This site asks a binder to cover a greasy loop of aromatic and proline side chains while also accommodating the charged groups and exposed backbone beside it. The target is a DUF306 domain-containing protein from Pacificitalea manganoxidans, and the binder is a 94-residue minibinder.

Target: MYEFAPTGGVCLRRVFGVGRCRLAAAAIMVLAGSAISVQAEKTLSEFAGNQSEWVLVAIDGAPAPDGVTLTFPVPNRISGQGPCNSYSAQIVAPFPWFSLAGITATRMVCPALEAEQRYFSILEHMSAVELNGASMTLTGAGESLRYRAR

Starting binder: MSVEEMKKFPPKEFFDELEELLKKYDGKNPEKVIKKLRKIMKKHASKPFSSKEMKKRAEKYMLEAAALLFEEKGLLNEEVEKLFEELLDKIENQ

Computed backbone of the complex, before any changes:
């Protein structure tokens, strides 16, 4: 009841959520009532808890460097402490898929810089996230990062 | 957003398989192509995810992307739309 039909097109209300019709354009127009449908999916930060701090506990199943963290300061960003530097990145894929648009970090030099370079290299190739209670696992490119909430 | 833009992000291999599927589709047997789509979606959702909830979420995204591609290629008609809606029901009830 809130769908616009384009010129002779069809509508995939339930697949697209809000009254999306077969158009060249994204959904515009009519909002329907009942099929709030699935369009209001939680973001990663909402699902993970936006005030939680996640501590890295394993890289590819091996013990991680101490003190490495990941947080969700706003819905589509991560921030944290790397082995040497604090870092931030934008999340550009929809949960539960994962992708970062590059990692920005402070530029301190410390004894753990090689571990940090490895961590950032792995992190920037993560492509999926799975949450299980207080455990969060990122996977991608044949590697994994496991975190725990504290 | 176009499929070319979506292919820059995960799940990249799904988009490649989806495009290959549609290159072979001649428009005559939509039920068969949707069954193949479901198999591809399940494969890619099962690679990184073990929980039912994450698999469902991943499959819903892939279904939305597939519907966009069908629409871009002019393959989304009333019969195909109904099949997409039925597939969504199956995903939600699995």
């Amino acid at each position: 009841m809130y769908e616009f039909a384009p010129t002779g097109g069809v509508c995939l209300r339930r697949v697209f959520g809000v009254g999306r019709c077969r158009l060249a354009a994204a959904a515009i127009m009519v909002l329907a009532g009942s099929a709030i449908s699935v369009q209001a999916e939680k973001t990663l930060s909402e699902f993970a808890g936006n005030q939680s701090e996640w501590v890295l506990v394993a890289i590819d199943g091996a013990p991680a460097p101490d003190g490495v963290t990941l947080t969700f300061p706003v819905p589509n960003r991560i921030s944290g402490q790397g082995p040497c530097n604090s870092y931030s990145a934008q999340i550009v894929a929809p949960f539960p898929w994962f992708s970062l648009a590059g990692i920005t970090a402070t530029r301190m030099v410390c004894p753990a810089l090689e571990a940090e370079q490895r961590y950032f290299s792995i992190l920037e190739h993560m492509s999926a996230v799975e949450l299980n209670g207080a455990s969060m696992t990122l996977t991608g490119a044949g590697e994994s990062l496991r975190y725990r909430a504290r | 957003m176009s499929v070319e833009e979506m292919k820059k992000f995960p799940p990249k291999e799904f988009f490649d398989e989806l495009e290959e599927l549609l290159k072979k589709y001649d428009g005559k047997n939509p039920e068969k192509v949707i069954k193949k789509l479901r198999k591809i979606m399940k494969k890619h959702a099962s690679k990184p995810f073990s929980s039912k909830e994450m698999k469902k979420r991943a499959e819903k995204y892939m279904l939305e992307a597939a519907a966009l591609l069908f629409e871009e290629k002019g393959l989304l008609n009333e019969e195909v739309e109904k099949l997409f809606e039925e597939l969504l029901d199956k995903i939600e009830n699995q």

Nothing here was measured: all structures and effects on binding are computed predictions. Each variant is compared with its parent, the best design up to that point, and all substitutions are in the binder.

## Variant 1: F9I and P10M

Phe9, in the binder's first helix, touches target Val92, while Pro10 in the following loop meets target Trp97, Ser99 and Ser127. With F9I and P10M, the design is predicted to bind much worse. No reliable complex emerges, so neither the contacts nor the blame can be assigned.

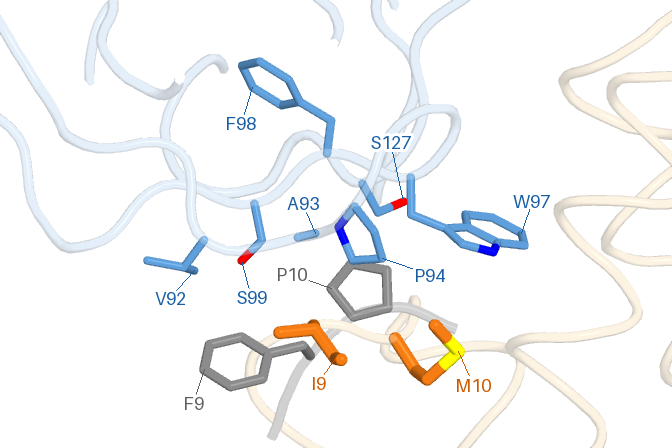
F9I and P10M near target Val92, Trp97 and Ser127, with old side chains gray, new ones orange and target residues blue. In every panel, a dashed line is a polar contact in that particular model; the text follows the consensus of the predictions, so the two can differ.

## Variant 2: F49Y

F49Y adds a hydroxyl to a loop residue lying against target Pro96, Trp97 and Ala128. Predicted binding is much worse. The tyrosine keeps those neighbors, reaches Val129 and Glu130, and hydrogen-bonds to the Pro96 backbone as the binder moves. These contacts do not explain the loss.

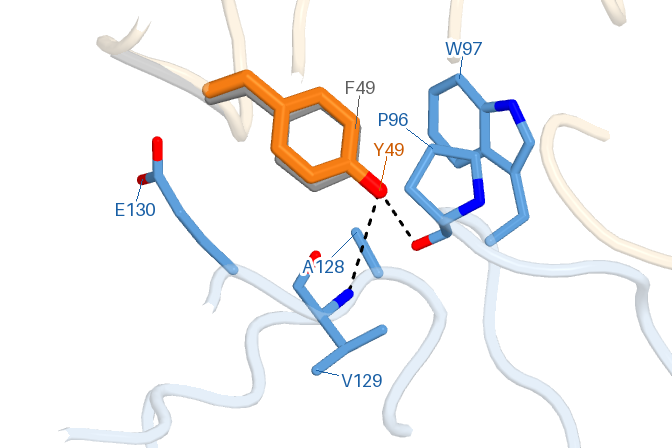
F49Y beside target Pro96, Trp97 and Ala128.

## Variant 3: M54F

Met54, in the fourth helix, contacts target Phe47, Phe95 and Glu130. M54F is predicted to bind better and becomes the parent. The ring retains those partners and adds Pro96, Val129 and Leu131, probably covering this largely nonpolar patch more fully.

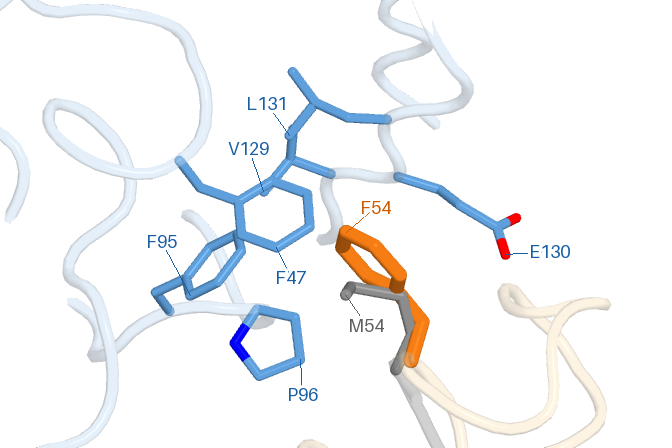
M54F among target Phe47, Phe95, Val129 and Leu131.

## Variant 4: A58F

One turn along the helix, Ala58 rests against target Trp97. The A58F variant is predicted to bind far worse, with no dependable placement on the target. A phenyl ring may simply not fit where a methyl group sat.

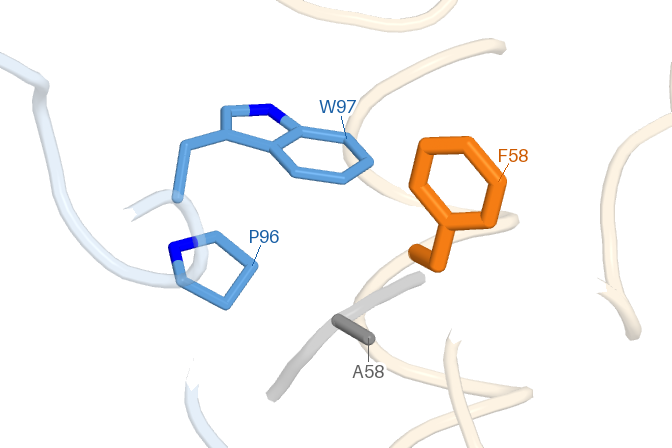
A58F next to target Pro96 and Trp97.

## Variant 5: P48K and E92W

P48K replaces a third-helix proline touching target Trp97 and Ala128, and E92W replaces a fifth-helix glutamate with no consistent target partner. The pair is expected to bind much worse, and its docking is uncertain. A charge beside the indole could be costly, but the tryptophan substitution may also contribute.

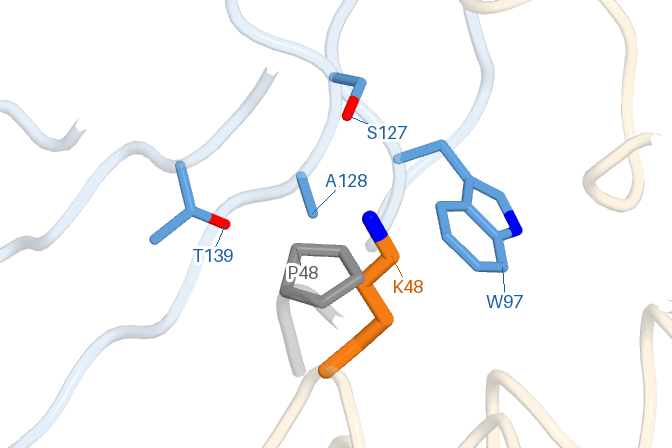
P48K near target Trp97 and Ala128.

## Variant 6: F54S and R57Q

Phe54 covers the target patch from Phe47 to Leu131, and nearby Arg57 leans on target Phe47, Phe95 and Pro96. Combining F54S and R57Q makes predicted binding much worse. In a shifted complex, Gln57 keeps the arginine's neighbors, but Ser54 has only Pro96 and a hydrogen bond to the Val129 backbone. Lost nonpolar coverage is plausible, though the lost charge could matter too.

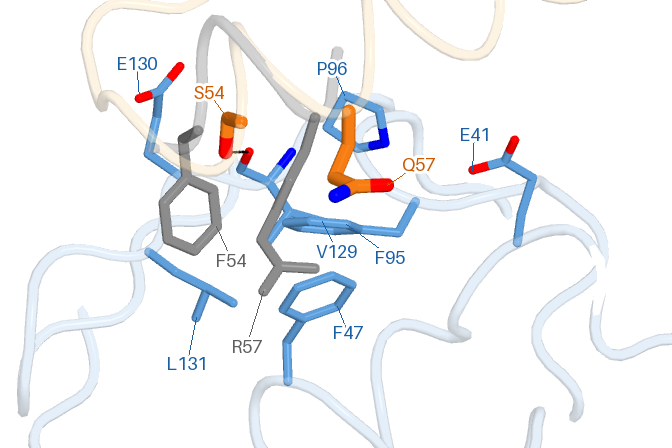
F54S and R57Q facing target Phe47, Phe95, Pro96 and Val129.

## Variant 7: P10T and P48Y

P10T and P48Y replace prolines that both touch target Trp97, with Pro10 also meeting Ser99 and Ser127, and Pro48 meeting Ala128. The prediction is for far worse binding. The binder repositions, Tyr48 retains only Trp97, and Thr10 has no lasting contact. Thinner cover around the indole may be responsible.

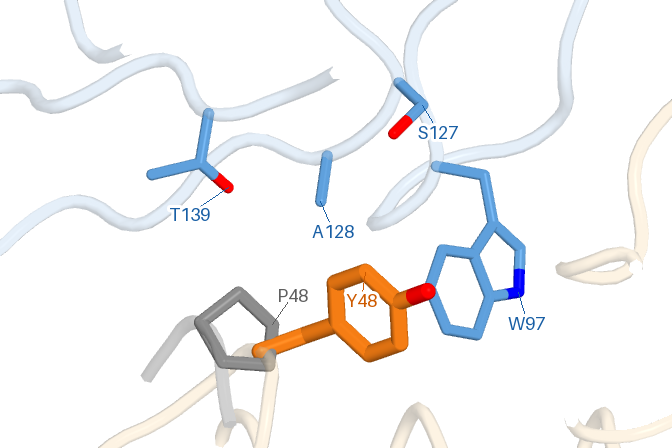
P48Y by target Trp97 and Ala128.

## Variant 8: F49Y

F49Y returns in the Phe54 parent, where Phe49 touches target Pro96, Trp97, Ala128 and Glu130. Predicted binding is essentially unchanged, and the parent stays. The binder again moves and the hydrogen bond to the Pro96 backbone forms. Since the contacts match variant 2, the different outcome seems to depend on the surrounding sequence.

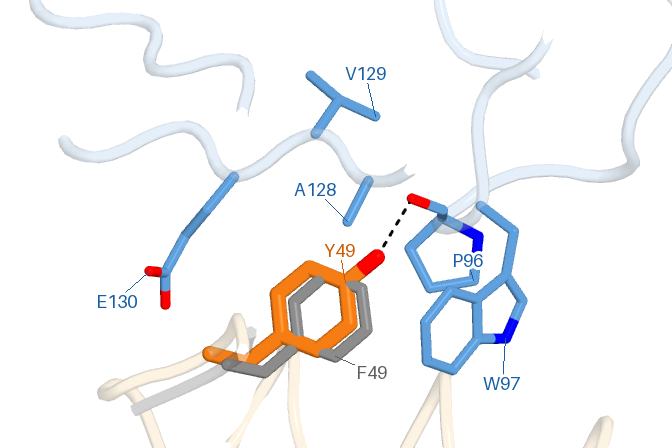
F49Y with target Pro96, Trp97 and Glu130.

## Variant 9: F54Q

F54Q puts an amide in place of the ring contacting target Phe47, Phe95, Pro96 and Val129 through Leu131. It is predicted to bind much worse. Gln54 hydrogen-bonds to the Leu131 backbone but gives up Phe47 and Val129, and the displaced binder loses a hydrogen bond from Ser51 to target Glu130. In this parent, the new bond apparently cannot cover the losses.

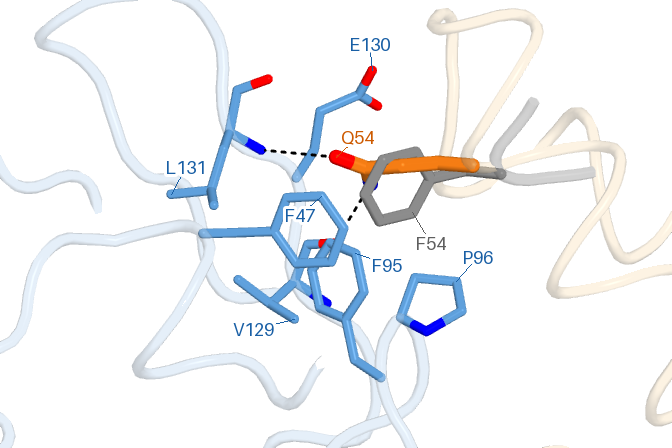
F54Q near target Phe47, Phe95 and Leu131.

## Variant 10: P10M and P48I

Pro10 touches target Trp97, Ser99 and Ser127, and Pro48 touches Trp97 and Ala128. Together, P10M and P48I are predicted to bind better, and both carry forward. Each new side chain contacts only Trp97. The binder settles differently: Met1 reaches target Pro94, Phe9 trades Val92 for Ala93 and Pro94, and Ser50 loses a hydrogen bond to Glu130. Aliphatic groups may suit the indole, but neither substitution can be credited alone.

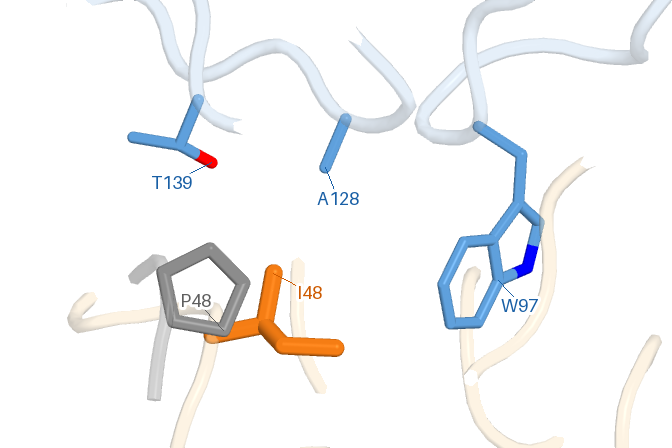
P48I beside target Trp97 and Ala128.

## Variant 11: L88S

Leu88, in the fifth helix, lies against target Arg14 and Val15. L88S leaves predicted binding about the same and is not kept. Serine still touches Val15 and hydrogen-bonds to the Arg14 backbone, while binder Glu92 loses a salt bridge to Arg14. These changes may offset each other or matter little.

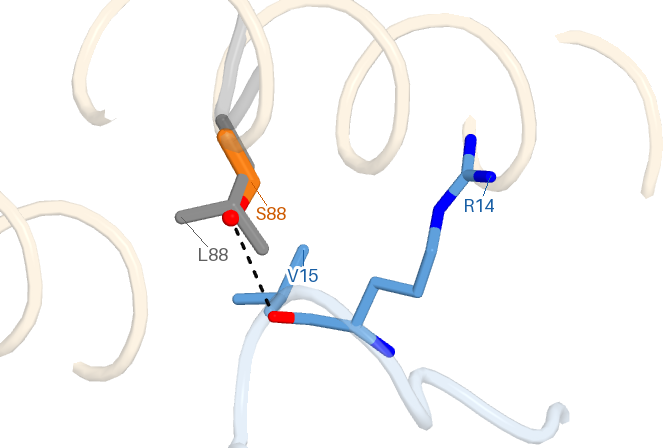
L88S with target Arg14 and Val15.

## Variant 12: I48S and A58L

I48S and A58L alter residues that both contact target Trp97. The result is predicted to bind far worse. Leu58 still meets the indole, but Ser48 has no stable partner, and binder Pro11 and Phe49 both come away from Trp97. Its enclosure appears to loosen, despite a new backbone hydrogen bond from Phe9, and either substitution could be the cause.

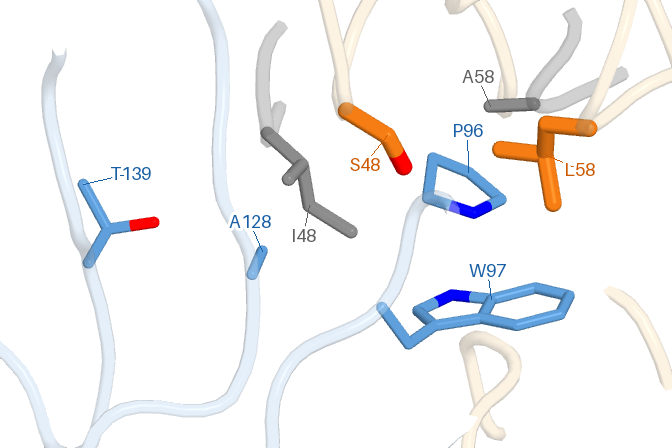
I48S and A58L around target Pro96 and Trp97.

## Variant 13: M10L and F54N

Met10 touches target Trp97, while Phe54 now spans Phe95, Pro96 and Val129 through Leu131. M10L with F54N is predicted to bind worse. Leu10 preserves its contact, but Asn54 reaches only Phe95 and Pro96. Retreat from the target strand is the likelier cause, although it is not isolated.

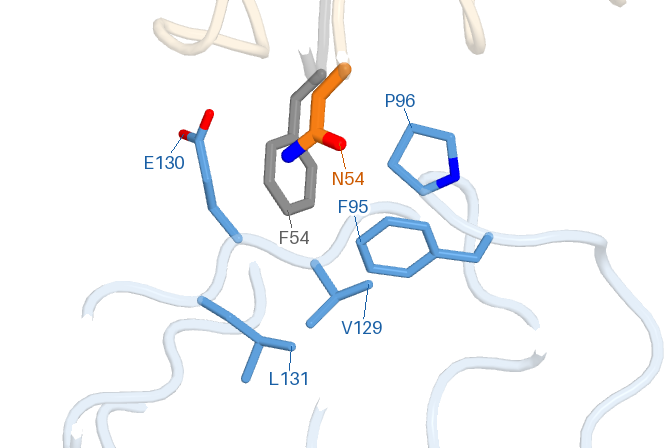
F54N near target Phe95, Pro96 and Leu131.

## Variant 14: F54Q

F54Q is tried with Met10 and Ile48 present, replacing a ring that touches target Phe95, Pro96 and Val129 through Leu131. This time the design is predicted to bind better, and it becomes the parent. As in variant 9, Gln54 meets Phe95, Pro96 and Glu130 and hydrogen-bonds to the Leu131 backbone. Here, however, binder Ala58 gains contact with Pro96 and a backbone hydrogen bond to Trp97, and Phe9 reaches Ser127. Phe54 had already lost Phe47 in this background, so there was perhaps less to give up.

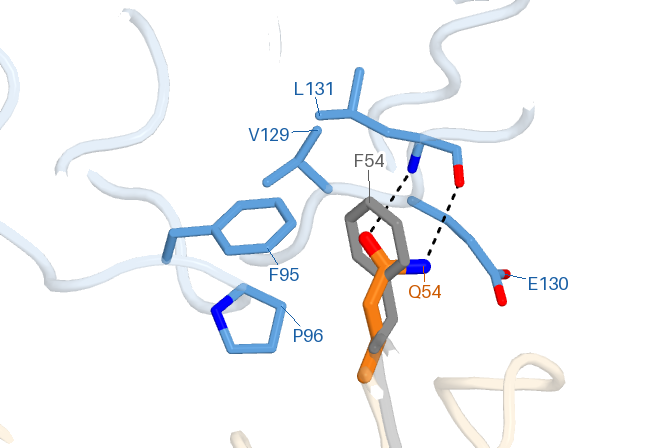
F54Q against target Phe95, Glu130 and Leu131.

## Variant 15: Q54M

Q54M restores the original residue in place of the glutamine linking target Phe95, Pro96, Glu130 and Leu131. Predicted binding gets worse. Met54 touches only Phe95 and Pro96, the binder shifts, and Ala58 loses its recent gains. Methionine cannot supply the amide's hydrogen bond, which may have helped seat the helix.

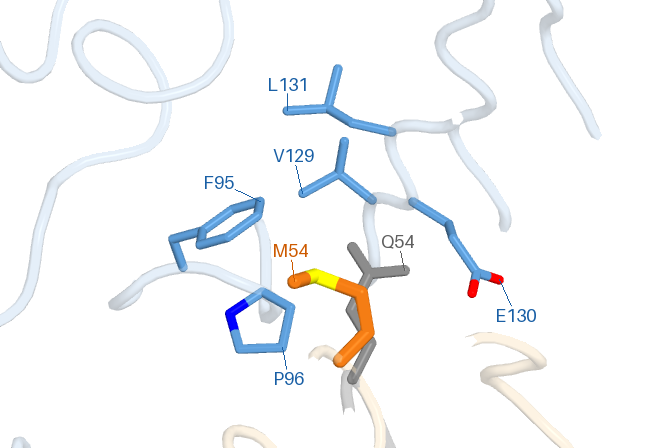
Q54M by target Phe95, Pro96 and Leu131.

## Variant 16: E81D

Glu81, in the fifth helix, forms a salt bridge with target Arg22. Shortening it with E81D makes no appreciable difference to predicted binding, so the parent remains. Asp81 finds no regular partner, and as the binder moves, its Glu71 and Glu85 part from target Arg20 and Leu12. This edge probably contributes little.

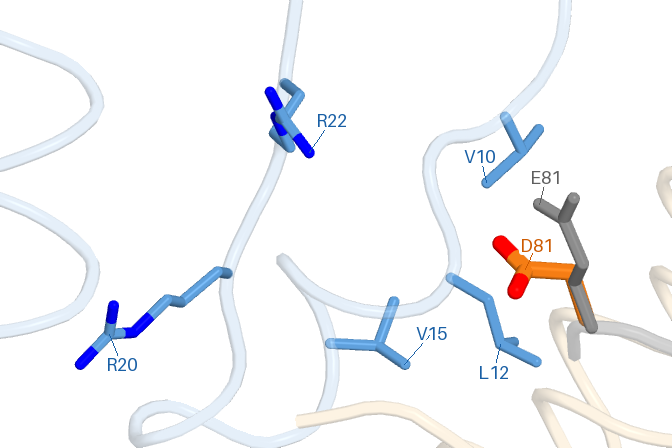
E81D near target Leu12, Arg20 and Arg22.

## Variant 17: Q54W

Gln54 contacts target Phe95, Pro96 and Glu130 and bonds to the Leu131 backbone. Q54W is predicted to bind worse. Tryptophan preserves all of this, but the binder moves, with Met1 leaving target Pro94 and Phe9 leaving Ser99 and Ser127. The larger ring may fit locally at the expense of contacts elsewhere.

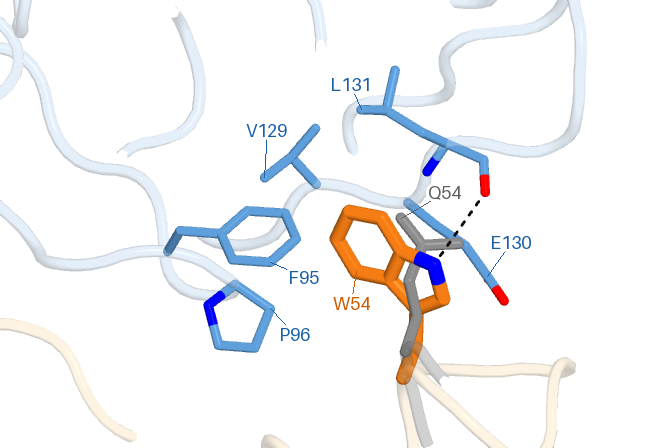
Q54W among target Phe95, Pro96, Glu130 and Leu131.

## What the target wants

The best design is variant 14, carrying P10M, P48I and M54Q relative to the start. It is predicted to bind much better than the starting binder, with a confidently modelled interface.

Final binder: MSVEEMKKFMPKEFFDELEELLKKYDGKNPEKVIKKLRKIMKKHASKIFSSKEQKKRAEKYMLEAAALLFEEKGLLNEEVEKLFEELLDKIENQ

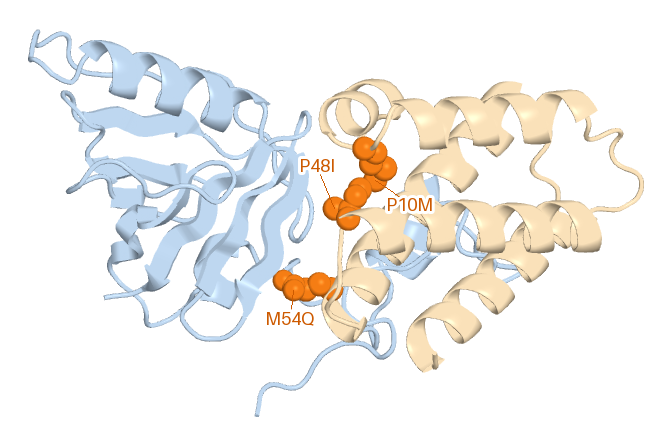
The final complex, with the target pale blue, the binder pale orange and side chains that differ from the start as orange spheres.

The predictions favor a nonpolar enclosure for target Trp97, built from binder Phe9, Met10, Pro11, Ile48, Phe49, Ala58, Tyr61 and Met62. Aliphatic residues at 10 and 48 do well as a pair, and alanine is preferred at 58. Enlarging 58, or placing lysine, tyrosine or serine at 48, accompanies large predicted losses, though mostly alongside other substitutions. Tyrosine at 49 offers no gain.

Binder position 54 favors a side chain that reaches from target Phe95 and Pro96 to Leu131 without disturbing the rest of the interface. That means phenylalanine with the original prolines, and glutamine with Met10 and Ile48. Variants with short polar residues there fare worse, as does tryptophan.

Around this core, binder Ser50 and Ser51 hydrogen-bond to target Glu130, and Arg57 and Tyr61 engage Glu41, though their individual value is untested. Peripheral positions 81 and 88 appear tolerant. Avoid judging a substitution by an added hydrogen bond alone, because the same bond can accompany opposite predictions in different parents.